The binder covers a largely helical surface of a TipAS antibiotic-recognition domain-containing protein from Actinomycetota, where aromatic and aliphatic side chains are bordered by charged ones. All structures and changes in binding described here are computed, and none has been measured.

Target sequence: MSQYEQEVEKRWGDTSEYRQSKERTSRYSPADFELAKVDQEAATEAFAYAYGNSLPITSSEAQAAVIAHRDAISKWFYDCSVEMQKNLALMYVSDERFKKYYDDRLRGLAQYVHDAIVAQPN

Starting binder: MSKKISPEAEKEMEELMEEYAKIMRQMLEGKLTEEEAEEKLDEFMDKLEEFAEQFPDEEGVRAFFHLMYIKMGPLFFYRFKKRLEKQ

Structure prediction before any mutation:
């Protein structure tokens, strides 16, 4: 990564998403974060259903799971754009800890989740 | 609907959430410069990664780490890009 890219990204504190997350979560208890986790788990189960039934990443079922994943973020943390969601998805296939979160449910699920998110219309 | 998590890991998770809340409060109260806040959040993200590594087989810990990644999205994406430079 260039020094220029690093300097631009050091200003994360000025992003709308960061400010929203900071503002919303300032009052959250551990129980609130547990509820947010439950909503993300529901989105994960929706992906697992679509993948487990061999549905295409462009199927209505897969894309509903994509929407559920993004809506859960928007409900609890920040208004999550399609672009932001695609950025998040990179870690699901690039970092073993995030990959394992999905693949423990079904082997290959992380790649399916990533591909379904990327396949969203812009 | 929660993933399995040991009582020891659950207690550490709660302590991490409280530490995050303290950092956010300090920022909202104007007690931290942007540089100080970045440093504290960097240290916090290191602790999250250490926590995930300390309990590598606990589904509840992985789910928590996944949630925190989503929550802090832009910050973790920056750290992710730095790690890509090692590949």

The binder has three helices, and the third supplies most of the starting contacts. All mutations are in the binder. Each mutant is made from, and compared with, the best design so far, called the template.

M24Q+H66I+K71W is predicted to be strongly damaging and yields no reliable bound structure. In the template, Met24 touches target Lys22, His66 hydrogen-bonds to target Tyr102, and Lys71 lies against target Thr25, Phe33 and Phe77. Isoleucine cannot supply the histidine's bond and tryptophan may be too bulky, but the effects cannot be separated.

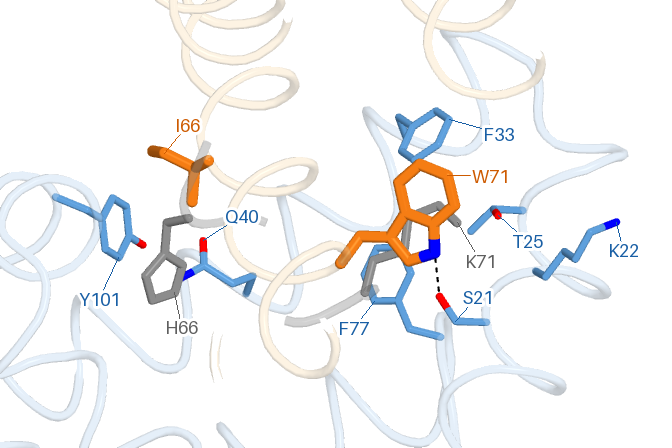
K71W and H66I near target Thr25, Phe33, Phe77 and Tyr101, with old side chains in gray, new ones in orange and target residues in blue. Each close-up shows one of several predicted models, with close polar atoms joined by dashes; the discussion ignores those that don't recur across predictions.

E38K+E85K is predicted to be damaging. Glu38, in helix 2, rests against target Trp12, whereas lysine only grazes Trp12 and Val8. Position 85 has no lasting contact in either form. Binder Tyr69 also loses its hydrogen bond to the backbone of target Leu88, so the two charge reversals may disturb the fit at a distance.

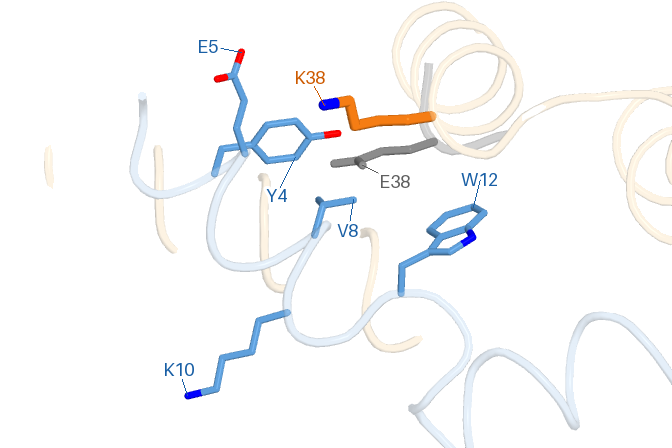
E38K beside target Val8 and Trp12.

For M27I+E49I+E85D, the predicted effect is severely damaging, and no dependable binding mode emerges. Isoleucine at 49 cannot keep the glutamate's salt bridge to target Arg97, a plausible cost. The mutant also puts a branched residue in place of Met27, which meets target Lys22.

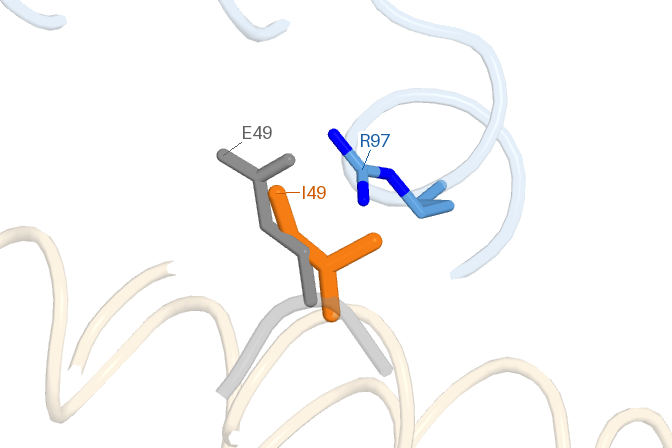
E49I near target Arg97, with the mutant overlaid on the template's pose.

H66K+E85A is predicted to be highly damaging, leaving the binder's placement uncertain. Glu85 has no persistent target contact, so suspicion falls on the loss of His66. A flexible, charged lysine is probably a poor substitute for a ring nestled among target Tyr92, Tyr101 and Tyr102.

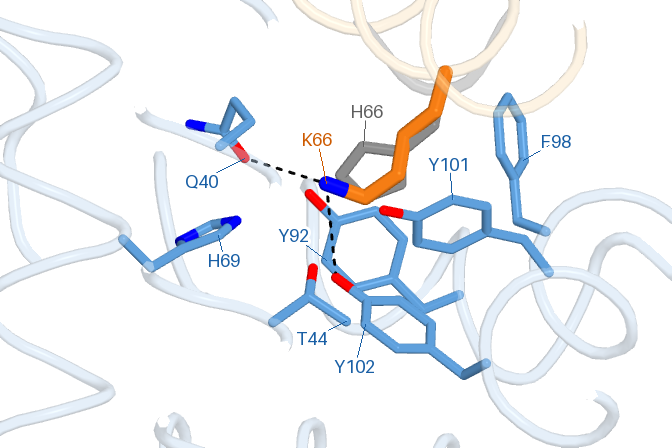
H66K among target Tyr92, Phe98, Tyr101 and Tyr102.

The combination M13A+L41Y+F77Y is predicted to be very damaging and cannot be placed with confidence. In the template, Leu41 contacts target Trp12 and Tyr18, binder Phe77 contacts target Asn87 and Leu90, and Met13 has no stable partner on the target. Crowding at 41 or poorer packing within the binder could be responsible.

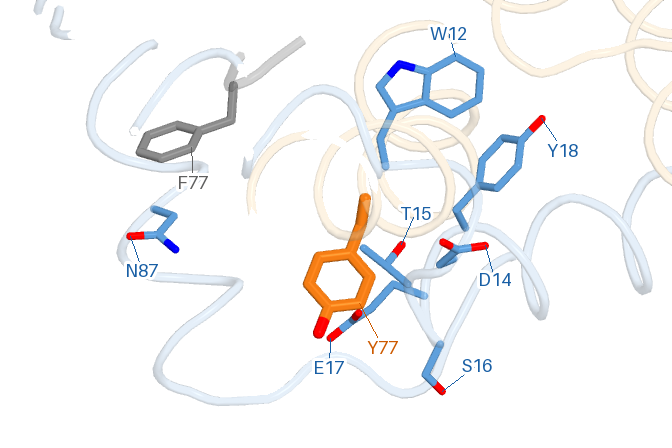
F77Y near target Trp12, Glu17 and Asn87, with the mutant superimposed on the template's pose.

D57N+K71G is predicted to be strongly advantageous and becomes the template. Loop residue 57 merely loses a marginal contact with target Lys100. Glycine at 71 gives up the lysine's contacts with target Thr25, Phe33 and Phe77 but keeps the backbone hydrogen bond to target Ser21. Helix 1 gains contacts, Glu14 with target Pro30 and Met17 with target Pro30 and Glu34. Removing a long, charged side chain may let the binder settle closer, although neither mutation is tested alone.

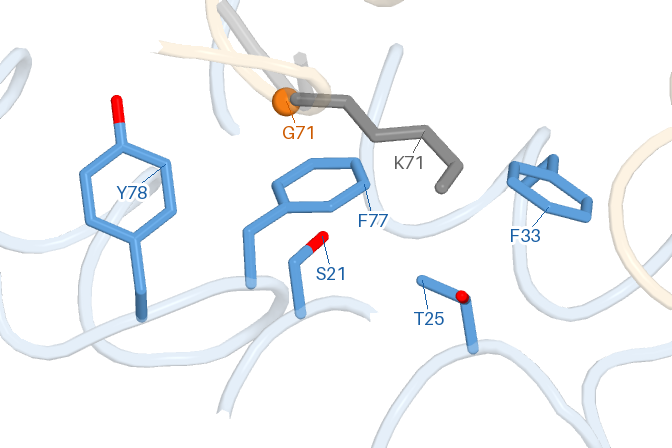
K71G beside target Ser21, Thr25, Phe33 and Phe77.

L41A+I70F+G71D is predicted to be severely damaging, with no credible complex. Leu41 only brushes target Tyr18 in this template, but Ile70 fits against target Gln40 and Ile73 and bonds through its backbone to target Tyr78. A larger ring at 70 and a carboxylate at 71 could each obstruct this close approach.

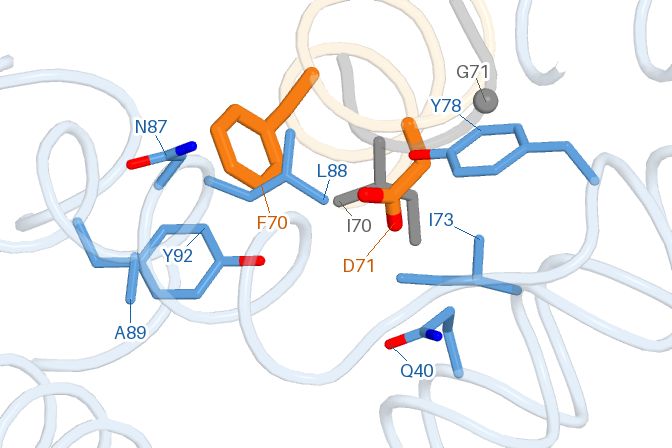
I70F and G71D near target Gln40, Ile73 and Tyr78, with the mutant overlaid on the template's pose.

R25M+R62L+A63P is predicted to be tolerated, and the template stays. Arg25's hydrogen bond to the backbone of target Ser26 disappears. Leu62 still lies on target Lys100 and Tyr101, shedding both the arginine's salt bridge to target Asp104 and its like-charge proximity to Lys100. Pro63 adds contacts with target Glu41 and Tyr101, and binder Glu53 pairs with target Arg97. Gains and losses appear to cancel.

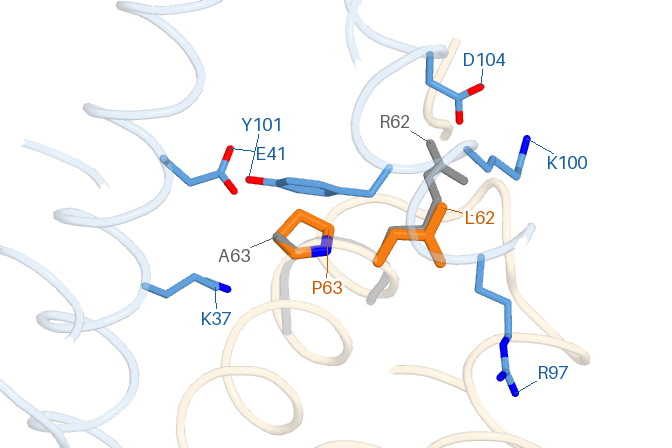
R62L and A63P near target Lys37, Glu41, Lys100, Tyr101 and Asp104.

Prediction finds M24Q+Y78A tolerated, without displacing the template. Glutamine, similar in length to methionine, retains the contacts with target Lys22 and Ser26. Alanine at 78 hardly reaches target Trp12, which also loses binder Leu75. Compensation may come from binder Pro74 meeting Trp12 and binder Lys82 forming a salt bridge with target Glu9.

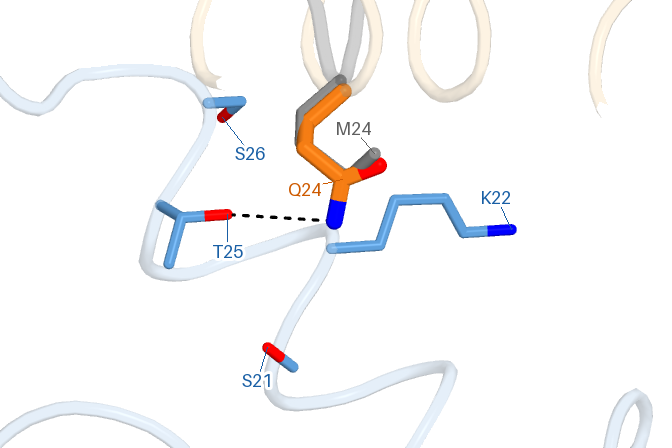
M24Q beside target Lys22, Thr25 and Ser26.

E14R+M27F+F77K is predicted to be damaging. Arg14 preserves the contact with target Pro30, but Phe27 keeps only target Lys22 and loses target Tyr18. Lysine at 77 abandons the ring's packing on target Asn87 and Leu90 for a glancing contact with target Glu9. The Gly71 bond to target Ser21 also goes, and these losses seem to outweigh a new bond from binder Tyr20 to that serine.

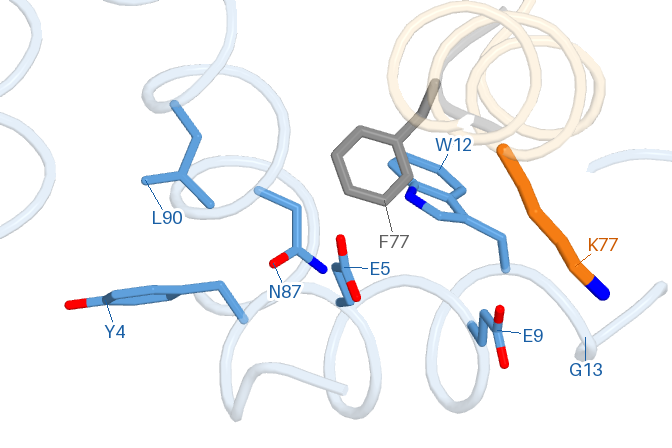
F77K near target Glu9, Asn87 and Leu90.

L28N+P74F is predicted to be tolerated and is not carried forward. Asn28 keeps target Lys22 but loses target Glu23. Whereas Pro74 touches target Glu17 and Met84, phenylalanine spreads over target Trp12, Glu17, Tyr18, Ser21 and Tyr78. There is evidently room for a ring, but with binder His66 also parting from target Tyr92, the wider contact brings no net gain.

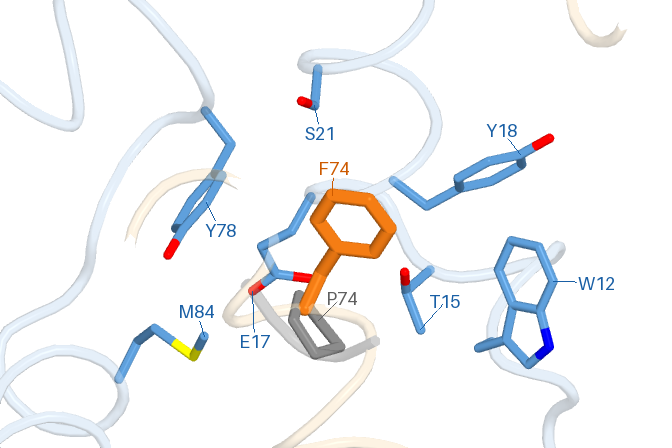
P74F among target Trp12, Glu17, Tyr18, Ser21 and Tyr78.

A strongly damaging effect is predicted for A63E+G71F+G73F, which binds in a different pose. Phe71 loses the bond to target Ser21 and contacts target Gln40, Ala72, Ile73 and Phe77, near where binder Ile70 sits in the template. Phe73 reaches target Phe98, and Glu63 lies against target Phe33, Glu34 and Lys37. Rings in place of two glycines probably prevent helix 3 from seating as before.

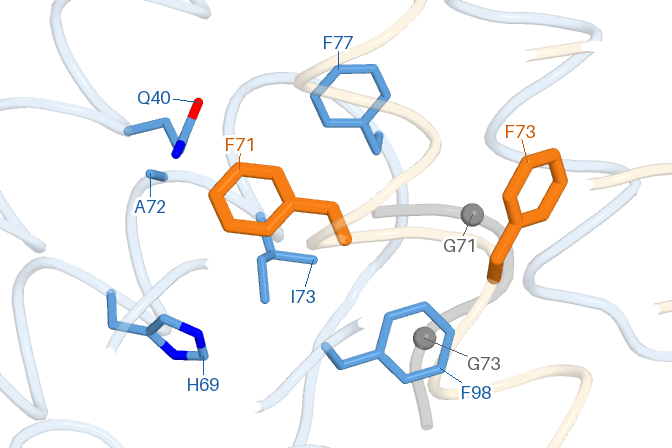
G71F and G73F near target Gln40, Ile73, Phe77 and Phe98, with the template binder overlaid on the new pose.

M1S+K3L+E49D is predicted to be advantageous and is adopted as the template. Ser1 drops a faint contact with target Val38. Leu3 keeps the packing on target Glu41, giving up a salt bridge to target Glu45 but removing a positive charge near target Arg105. The shorter Asp49 retains the salt bridge to target Arg97. Binder Met24, Arg62 and Phe76 gain packing on target Thr25, Asp104 and Phe98, respectively. Reduced repulsion and a closer fit may both contribute.

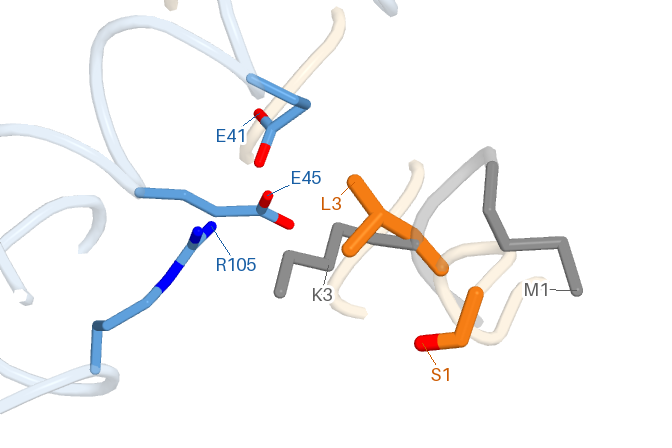
K3L and M1S near target Glu41, Glu45 and Arg105.

F77Y+K81L is predicted to be tolerated, leaving the template unchanged. Tyrosine keeps target Asn87 but loses the phenylalanine's contacts with target Met84 and Leu88, while position 81 stays clear of the target. This suggests that F77Y was not the main liability in M13A+L41Y+F77Y, although the templates differ.

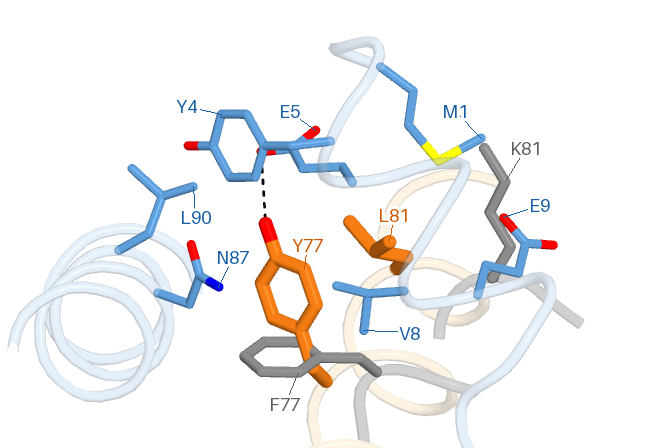
F77Y and K81L near target Glu9, Asn87 and Leu90.

M24Q+H66R+Y78A is predicted to be highly damaging. Gln24 preserves the methionine's contacts, Ala78 loses target Trp12, and binder Phe76 loses target Phe98. Because M24Q+Y78A is tolerated on the previous template, H66R is the likeliest cause. Yet arginine keeps the hydrogen bond to target Tyr102 and adds others to target Gln40 and His69, so the contacts alone do not explain the result. Burying a positive charge among aromatic rings may be costly.

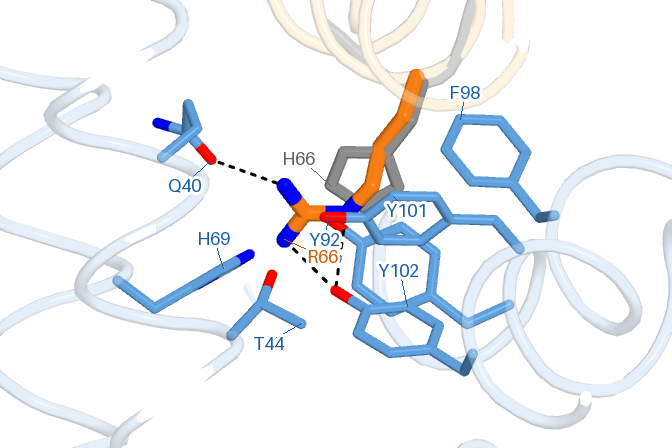
H66R among target Gln40, His69, Phe98, Tyr101 and Tyr102.

For E18D+L28F+A63F, the prediction is strongly damaging. Asp18 no longer reaches target Pro30, and Phe28 shifts from target Glu23 to Ser26. Phe63 extends beyond target Lys37 to Gln40, Glu41 and Tyr101. Meanwhile, binder Met17 loses target Glu34, Arg25 loses its bond to target Ser26, and Arg62 loses packing on target Asp104. The added bulk may push the binder away from the surface.

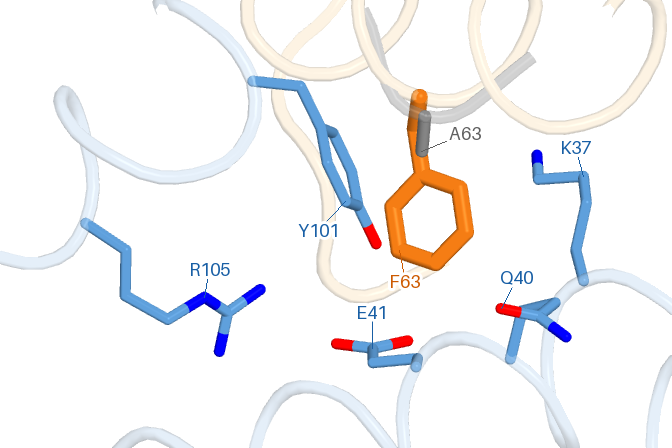
A63F near target Lys37, Gln40, Glu41 and Tyr101.

The best design overall carries M1S+K3L+E49D+D57N+K71G. It is predicted to bind much better than the starting binder, with a confidently modelled interface.

Final binder: SSLKISPEAEKEMEELMEEYAKIMRQMLEGKLTEEEAEEKLDEFMDKLDEFAEQFPNEEGVRAFFHLMYIGMGPLFFYRFKKRLEKQ

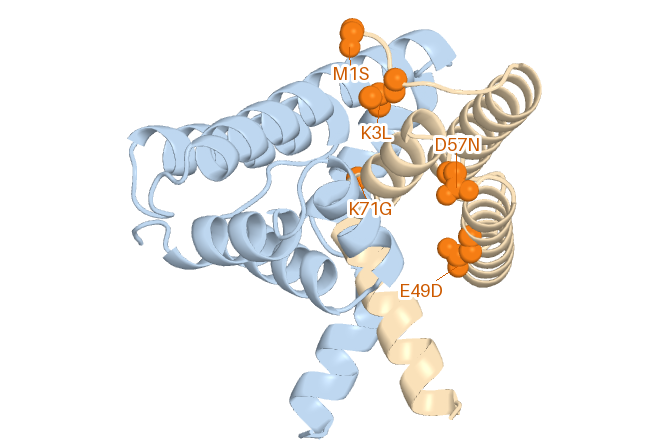
The final complex, with the target in pale blue, the binder in pale orange and side chains that differ from the start as orange spheres.

The predictions favor a closely seated helix 3, although most positions are judged only in combination. Its core places His66 against target Phe98, Tyr101 and Tyr102, Ile70 against target Gln40, Ile73 and Tyr92, and Gly71 at target Ser21. Binder Phe65, Leu67, Tyr69 and Phe76 supply the surrounding hydrophobic packing, and position 77 is best kept aromatic. Helix 1 covers the target from Lys22 to Glu34, with Met17, Met27 and a methionine or glutamine at 24. At the edges, the models favor an acidic residue at 49 for target Arg97 and an uncharged one at 3, near target Arg105.

They argue against isoleucine, lysine or arginine at 66, bulky or charged residues at 71, and anything much larger than alanine or proline at 63. On this surface, additional contacts from a bigger side chain do not by themselves improve predicted binding.